# Side-chain swaps in a minibinder for ribosomal protein bS6

The target was the bacterial small ribosomal subunit protein bS6.

Target sequence: MRKYETIFILDPDLEEGAAQSAIEKIKGIITQGNGEILKVEDWGKRKLAYEVKKKSKGHYILIHFSGTPALLSELERNFRVMDAVIKFQSVRLDERGAPTSGGTVPDDQTEEVTEESA

Starting binder sequence: GPLIEVKEIYLHPAREENGRIVYNLLIKGRAKSDSERVFKEAVKLFKKIAEEVKKEYGLEDKKILDDQFAVRDGNLIILEQLQ

Backbone model:
């Protein structure tokens, strides 16, 4: 079992029922493949940085799950054939060798007002 | 705490096409607000981090096939796909 995060973007013009059905189908693929859903984040409709399939918005869903590589392959196969899914990307969360470099931007407004604790 | 903070960075060799590996790069973080100014600063930081990661792994010459940005309630993601 490996930990994955899959991010898929639904067609923003789907009716709410169709969007929900697509989400439930994806969750079902994970559970039927003996995976475990760890977290689901529905980010709603967001502007895209550029058009995807002539859409300027997308409905973002993020799913954190555990499963086999075969389950991930099956999940992505389904993404490719679902008209509702305009884009997807998955990553392995527990893969060794991927750097976890941090970085920050100081709170410039708070830094100038830090003495006041805005 | 900081105005913007990178929390998680994942680089995953997603598949192989014509002898070339396609990589997915995911950077997640937090920001104190959803203002346009803070979002622009977050994009700058995340792009800088992405370039540093690519350089570390010898991927700086890879073409960006795809990228997207999203923000929600102070949570930020950047997705890049490289080949």
């Amino acid at each position: 079992m490996r930990k994955y995060e899959t991010i898929f973007i639904l067609d923003p013009d789907l009716e709410e029922g169709a969007a929900q059905s697509a989400i439930e189908k994806i969750k079902g693929i994970i559970t039927q493949g003996n995976g475990e859903i760890l977290k689901v984040e529905d980010w709603g409709k967001r502007k895209l940085a550029y058009e995807v399939k002539k859409k300027s918005k997308g409905h973002y869903i993020l799913i954190h799950f555990s499963g086999t590589p075969a389950l991930l392959s099956e999940l992505e196969r389904n993404f490719r054939v679902m008209d509702a899914v305009i884009k997807f990307q998955s990553v392995r969360l527990d893969e060794r060798g991927a750097p976890t470099s941090g970085g920050t931007v100081p709170d410039d407004q708070t830094e100038e007002v830090t003495e006041e604790s805005a | 705490g900081p105005l913007i903070e990178v929390k998680e960075i994942y680089l995953h060799p997603a598949r192989e096409e014509n002898g070339r590996i396609v990589y997915n790069l995911l950077i997640k973080g937090r920001a104190k607000s959803d203002s346009e100014r803070v979002f622009k600063e977050a994009v700058k930081l995340f792009k800088k981090i992405a370039e540093e990661v690519k350089k570390e792994y010898g991927l700086e010459d890879k073409k960006i096939l795809d990228d997207q940005f999203a923000v929600r309630d102070g949570n930020l993601i950047i997705l890049e796909q490289l080949q």

All structures and binding effects described here were predicted by computation, and none was measured.

## The first strand and the contacts near target W43

The first variant swapped E to L at position 5 of the binder and was computed to be strongly unfavorable. In the starting design, this first-strand glutamate had rested against target T104. With leucine, the binder could not be placed reliably, so no contacts were available to explain the loss.

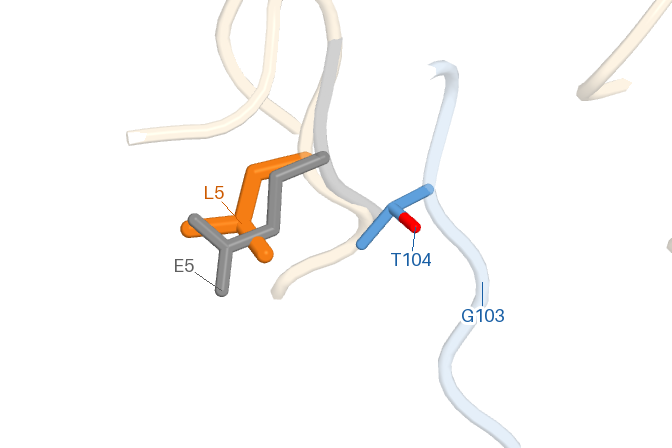
E to L at position 5, overlaid on the earlier pose, with the old side chain gray, the new one orange and target G103 and T104 blue. Each close-up shows one of several predicted models, with close polar atoms joined by dashes; the text goes by what most predictions agree on, which may be fewer bonds.

Two swaps together, R to K at position 72 and E to S at position 80, were predicted to boost binding greatly. On the third strand, binder R72 had lain against target W43 and R46, bringing two positive charges close. Lysine touched both residues without that close approach, which may have eased repulsion. On the fourth strand, binder S80 kept the backbone hydrogen bond to target Q89. Elsewhere, binder K32 and R37 gained contacts with target D107, and binder E41 with target V105. Neither swap could be credited alone, and both entered the parent sequence, the background for subsequent variants.

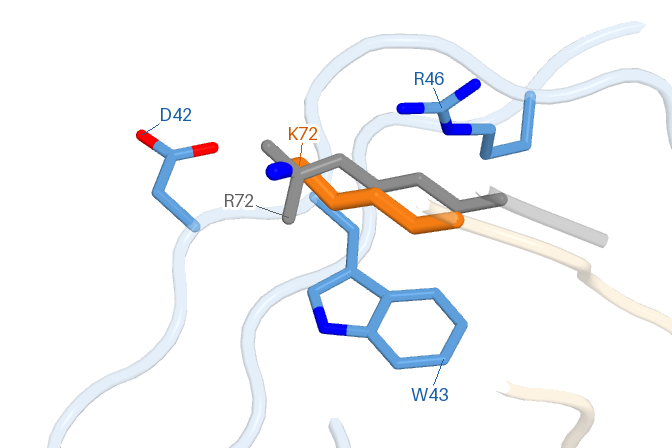
R to K at position 72, beside target D42, W43 and R46.

## The target's tail and the surface around its E5

Swapping K to Q at position 32 left predicted binding about the same. This binder loop residue traded its salt bridge with target D107 for a hydrogen bond, suggesting that a neutral polar group sufficed. The parent sequence kept lysine.

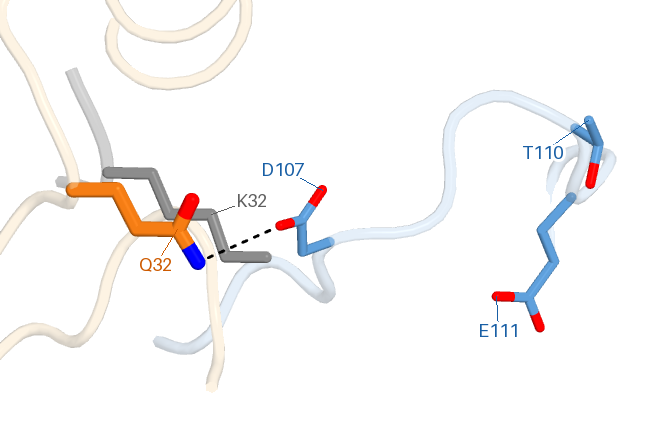
K to Q at position 32, with target D107, T110 and E111.

A swap of K to N at position 28 was predicted to diminish binding sharply. Binder K28, on the second strand, had formed a salt bridge with target E5, which the shorter, uncharged asparagine scarcely reached. Packing also changed elsewhere, but the lost charge pair was the likeliest cause.

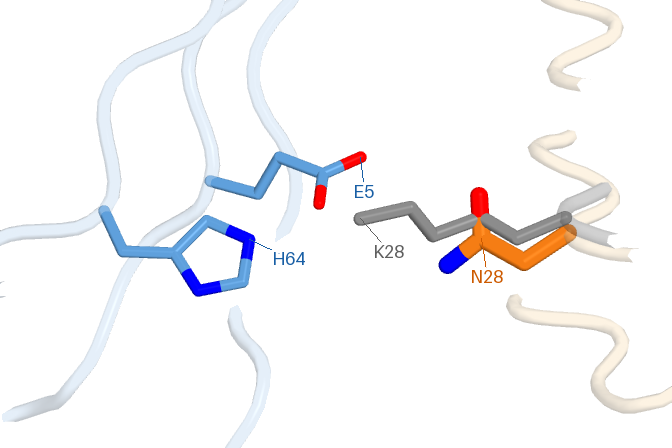
K to N at position 28, near target E5 and H64.

The variant with I to V at position 9 was computed to be roughly neutral and was not retained. This first-strand residue gave up packing against target A98 and gained a backbone hydrogen bond with target G97, perhaps an even exchange.

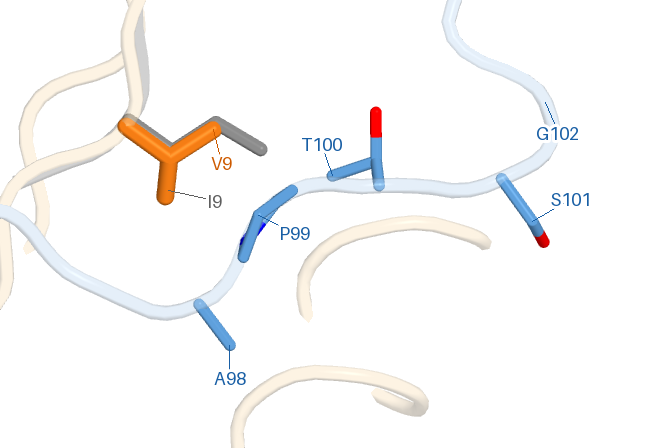
I to V at position 9, alongside target A98 through G102.

Changing K to D at position 28 was computed to be highly unfavorable. The salt bridge gave way to a negative charge close to target E5, and binder L26 and I77 lost some hydrophobic packing. Together with the asparagine result, this suggested that the site needed a long, positive side chain.

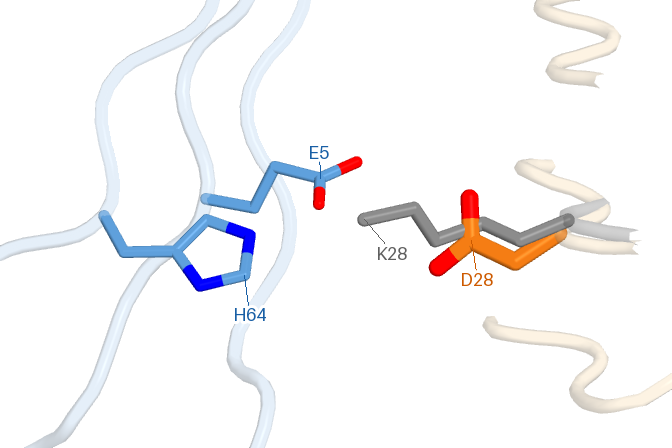
K to D at position 28, near target E5 and H64.

Combining L to W at position 26 with A to W at position 70 was predicted to diminish binding severely. Binder L26 had nestled against target I7 and V91, and binder A70 against target W43 and Y60. The variant yielded no dependable model of the complex. Crowding by the large rings was plausible, although either swap could have been responsible.

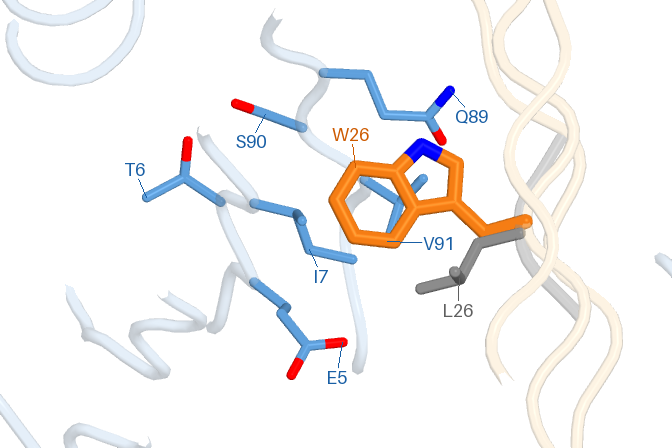
L to W at position 26, overlaid on the earlier pose, with target E5, I7, Q89 and V91.

## The target surface from W43 to Y50

Predicted binding hardly changed with N to Y at position 75, and the swap was not kept. Both side chains leaned on target W43 from the binder's fourth strand, so the aromatic ring apparently added little.

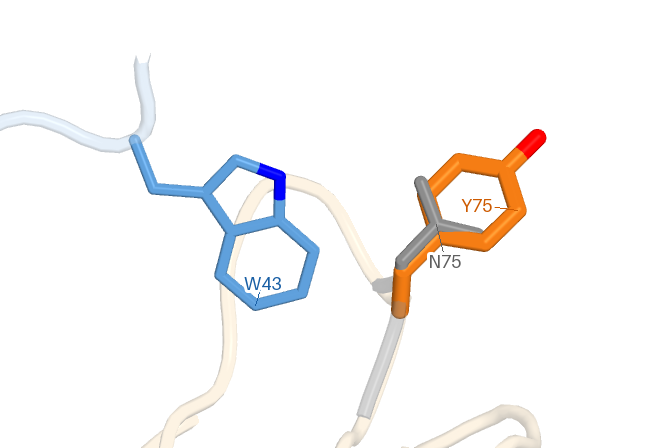
N to Y at position 75, next to target W43.

The pairing of G to K at position 1 with K to E at position 72 was computed to be unfavorable. The binder's first residue only grazed target D107 in either form. Binder E72 stayed against target W43 and R46 and even formed a salt bridge with the latter. These contacts did not explain the decline, and the two swaps could not be judged separately.

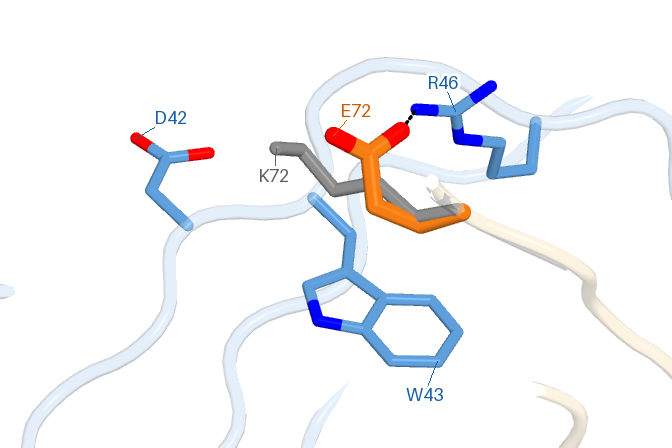
K to E at position 72, beside target D42, W43 and R46.

A swap of D to P at position 67 was predicted to boost binding. In the loop before the binder's third strand, a backbone hydrogen bond to target Y50 was replaced by proline packing against that tyrosine, while binder Q68 ceased to pack there. Proline may have suited the aromatic surface and stiffened the loop. It joined the parent sequence.

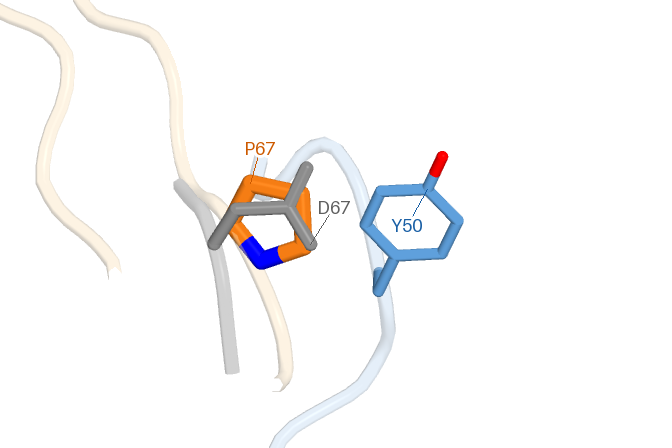
D to P at position 67, next to target Y50.

## The target's sheet and its edges

Together, L to Y at position 26 and Q to V at position 68 were computed to be strongly unfavorable. Binder Y26 retained contact with target I7 and V91 and added a hydrogen bond to target E5. On the third strand, binder V68 touched target Y60 and K87 but lacked glutamine's hydrogen bonds to the backbone of target A49 and Y50. Binder L25 also lost its backbone bond to target Q89. The missing bonds may have outweighed the new one, though neither swap was tested alone.

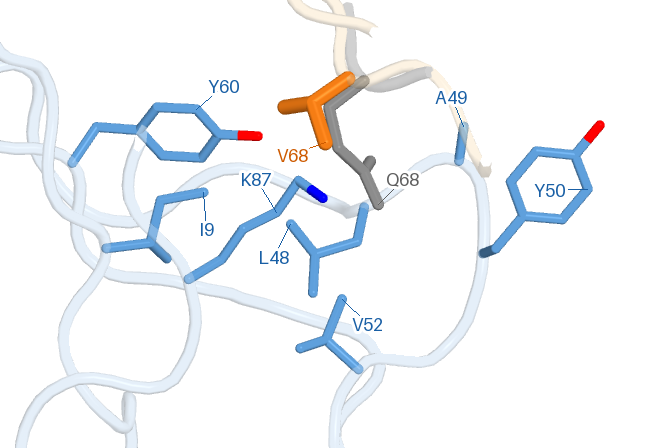
Q to V at position 68, among target L48, A49, Y50, Y60 and K87.

On its own, Y to S at position 10 was predicted to diminish binding greatly. From the binder's first strand, tyrosine had covered target V91 and L93, whereas serine reached only V91. Binder K72 also lost contact with target R46. A small polar side chain probably left too much of the hydrophobic patch uncovered.

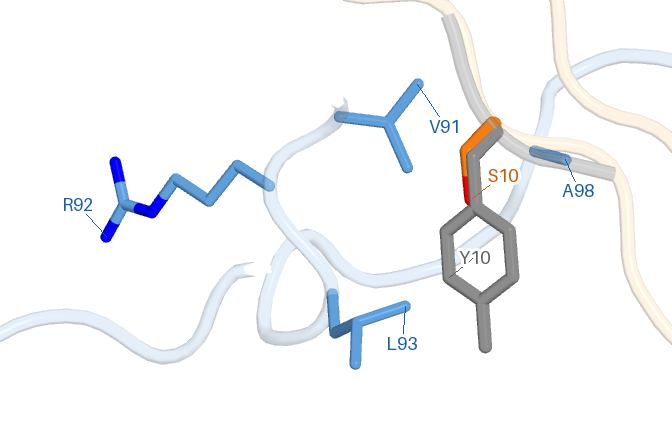
Y to S at position 10, with target V91, R92, L93 and A98.

The swap of E to D at position 16 was computed to be favorable and was carried into the parent sequence. This first-strand glutamate had made no consistent contact, and aspartate only brushed target R80. The binder shifted, however: its R15 gained a backbone hydrogen bond to target R80, its D66 packed against target Y50, and its L79 met target I7. Meanwhile, binder P2 and L3 released target T104 and V105. The benefit may have come from this repositioning, since the aspartate's own contact explained little.

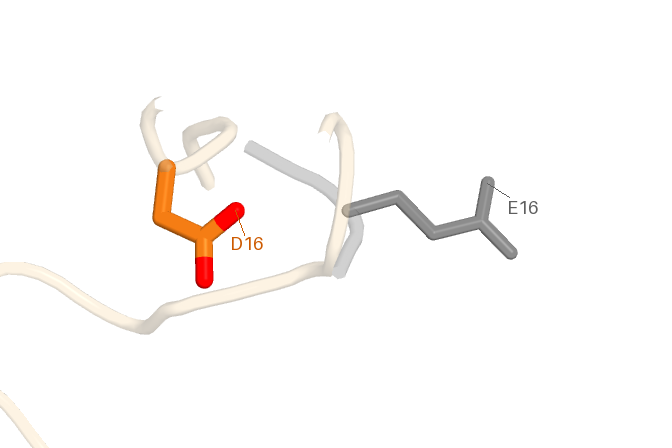
E to D at position 16, with the old binder overlaid on the new pose and no target residue near enough to draw.

A variant carrying I to T at position 4 and Q to I at position 68 was predicted to diminish binding steeply. Binder position 4 had no lasting contact before or after. Binder I68 lay against target K87, F88 and Q89, without the hydrogen bonds to target A49 and Y50. The pose shifted, and binder V71 lost its backbone bond to target R46. This again pointed to glutamine's amide, although the paired swap prevented a firm assignment.

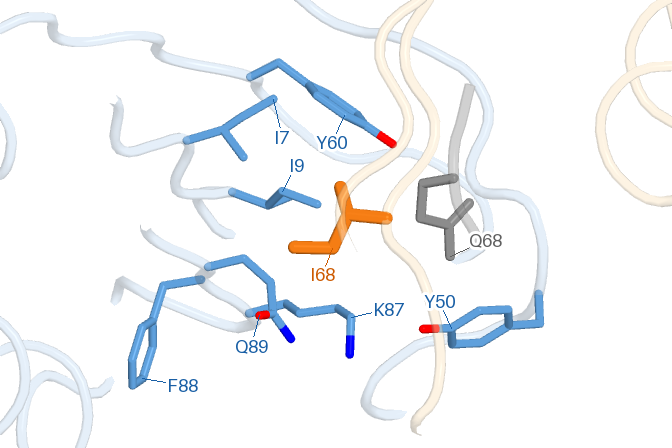
Q to I at position 68, among target Y50, K87, F88 and Q89.

## The binder's helix and strands

Making both E to G at position 41 and Y to Q at position 57 had little effect on predicted binding, and neither helix swap was kept. Binder position 41 went from no stable contact to a glancing one with target V105, while position 57 lost its packing and hydrogen bond with target G97. The pose shifted and returned binder P2 and L3 to target T104 and V105, possibly compensating.

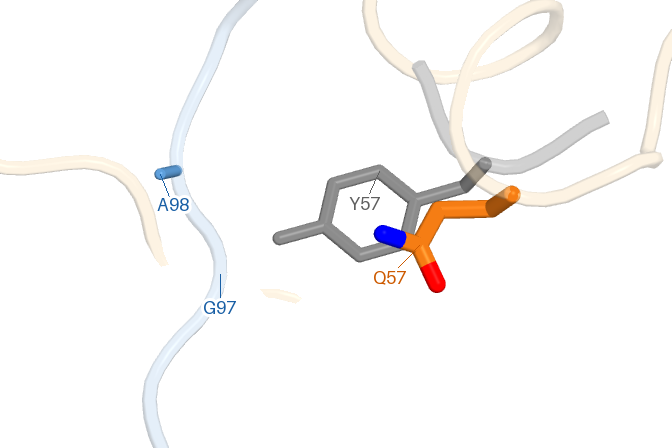
Y to Q at position 57, near target G97 and A98.

Swapping K to I at position 72 was computed to be unfavorable. Lysine had touched target W43 in this parent sequence, and isoleucine touched target R46 as well, but binder L79 lost contact with target K87. The local contacts offered no clear explanation for the decline.

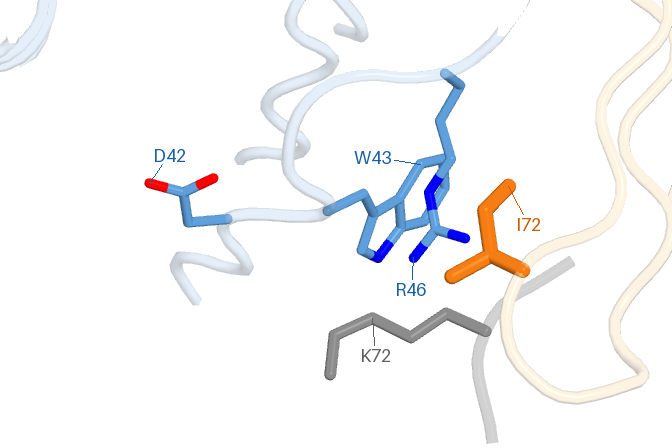
K to I at position 72, beside target D42, W43 and R46.

The combination of E to D at position 56 and L to H at position 79 was predicted to diminish binding drastically. Binder E56, in the helix, had only skimmed target T100 and S101, whereas binder L79, on the fourth strand, had sat against target I7, K87 and Q89. No reliable pose emerged. Putting a polar ring in place of a well-packed leucine seemed the likelier cause, but that swap was not isolated.

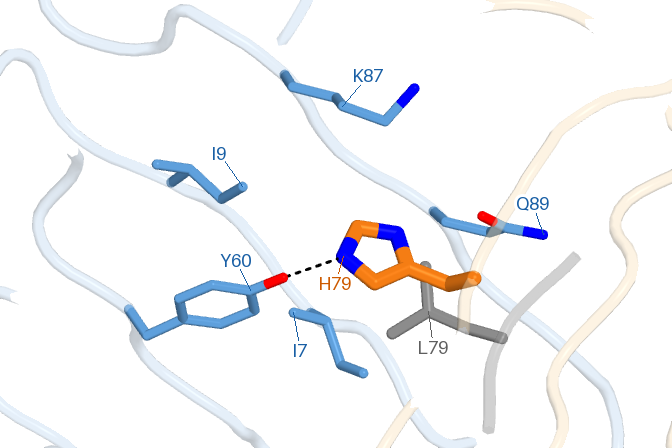
L to H at position 79, among target I7, I9, Y60, K87 and Q89.

With Y to L at position 10 and L to V at position 25, the variant was computed to be unfavorable. Binder V25 preserved the backbone hydrogen bond to target Q89, but binder L10 touched target V91 without reaching L93. Binder L79 also lost packing against target I7 and K87. As with serine, insufficient reach at position 10 was a plausible cause, though valine may have contributed.

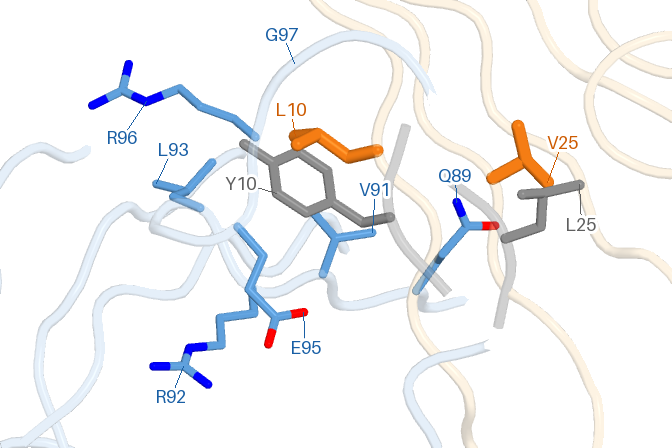
Y to L at position 10 and L to V at position 25, with target Q89, V91, R92 and L93.

A swap of E to G at position 5 was computed to be about neutral and was not adopted. Neither residue held a steady contact, although the pose shifted and binder L79 moved off target I7 and K87. Glutamate thus appeared dispensable in this parent sequence, and the earlier leucine result remained unexplained.

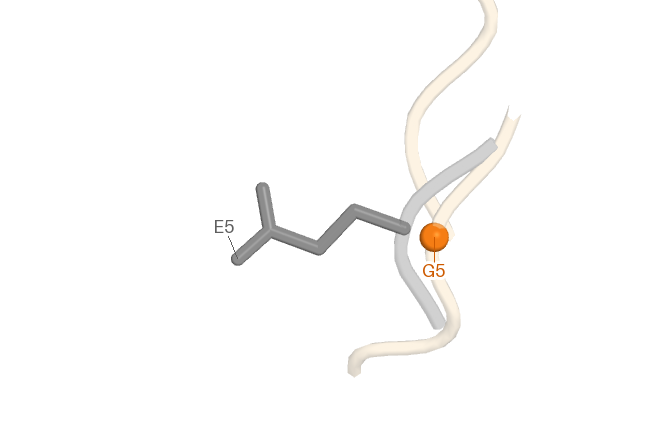
E to G at position 5, with the old binder overlaid on the new pose and no target residue close enough to show.

## The whole interface

The best design overall carried E to D at position 16, D to P at position 67, R to K at position 72 and E to S at position 80. Together, these swaps were predicted to boost binding greatly over the start, and the interface was modelled with confidence.

Final binder sequence: GPLIEVKEIYLHPARDENGRIVYNLLIKGRAKSDSERVFKEAVKLFKKIAEEVKKEYGLEDKKILDPQFAVKDGNLIILSQLQ

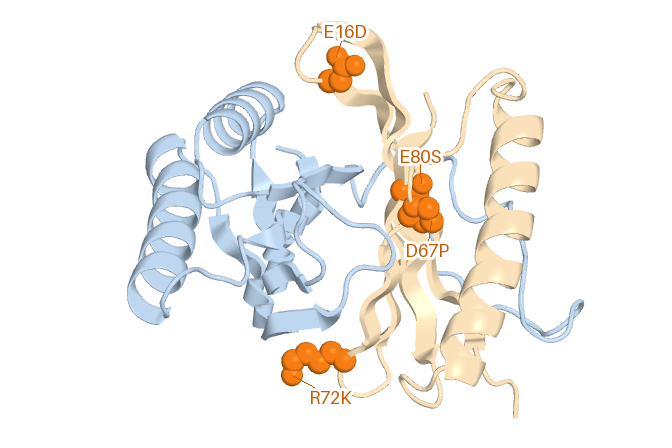
The final complex, with the target pale blue, the binder pale orange and the side chains that differ from the start as orange spheres.

The predictions favored a binder that covered the target's hydrophobic sheet and met specific polar partners around it. This meant a large aromatic side chain at binder position 10 to span target V91 and L93, lysine at 28 to pair with target E5, and proline at 67 against target Y50. Evidence from paired swaps also supported glutamine at binder position 68 to bond with the backbone of target A49 and Y50, leucines at 26 and 79 against target I7, and a small residue at 70 against target W43 and Y60.

Lysine fared best at binder position 72, beside target W43, although it arrived together with serine at 80. Aspartate was preferred at binder position 16, probably for an indirect reason. Contacts with the target's tail appeared more exchangeable.

The predictions argued against asparagine or an acid at binder position 28, smaller side chains at 10, leucine at 5 and isoleucine at 72. With less certainty, they also disfavored hydrophobic replacements at 68, glutamate at 72, and bulky rings at 26, 70 or 79.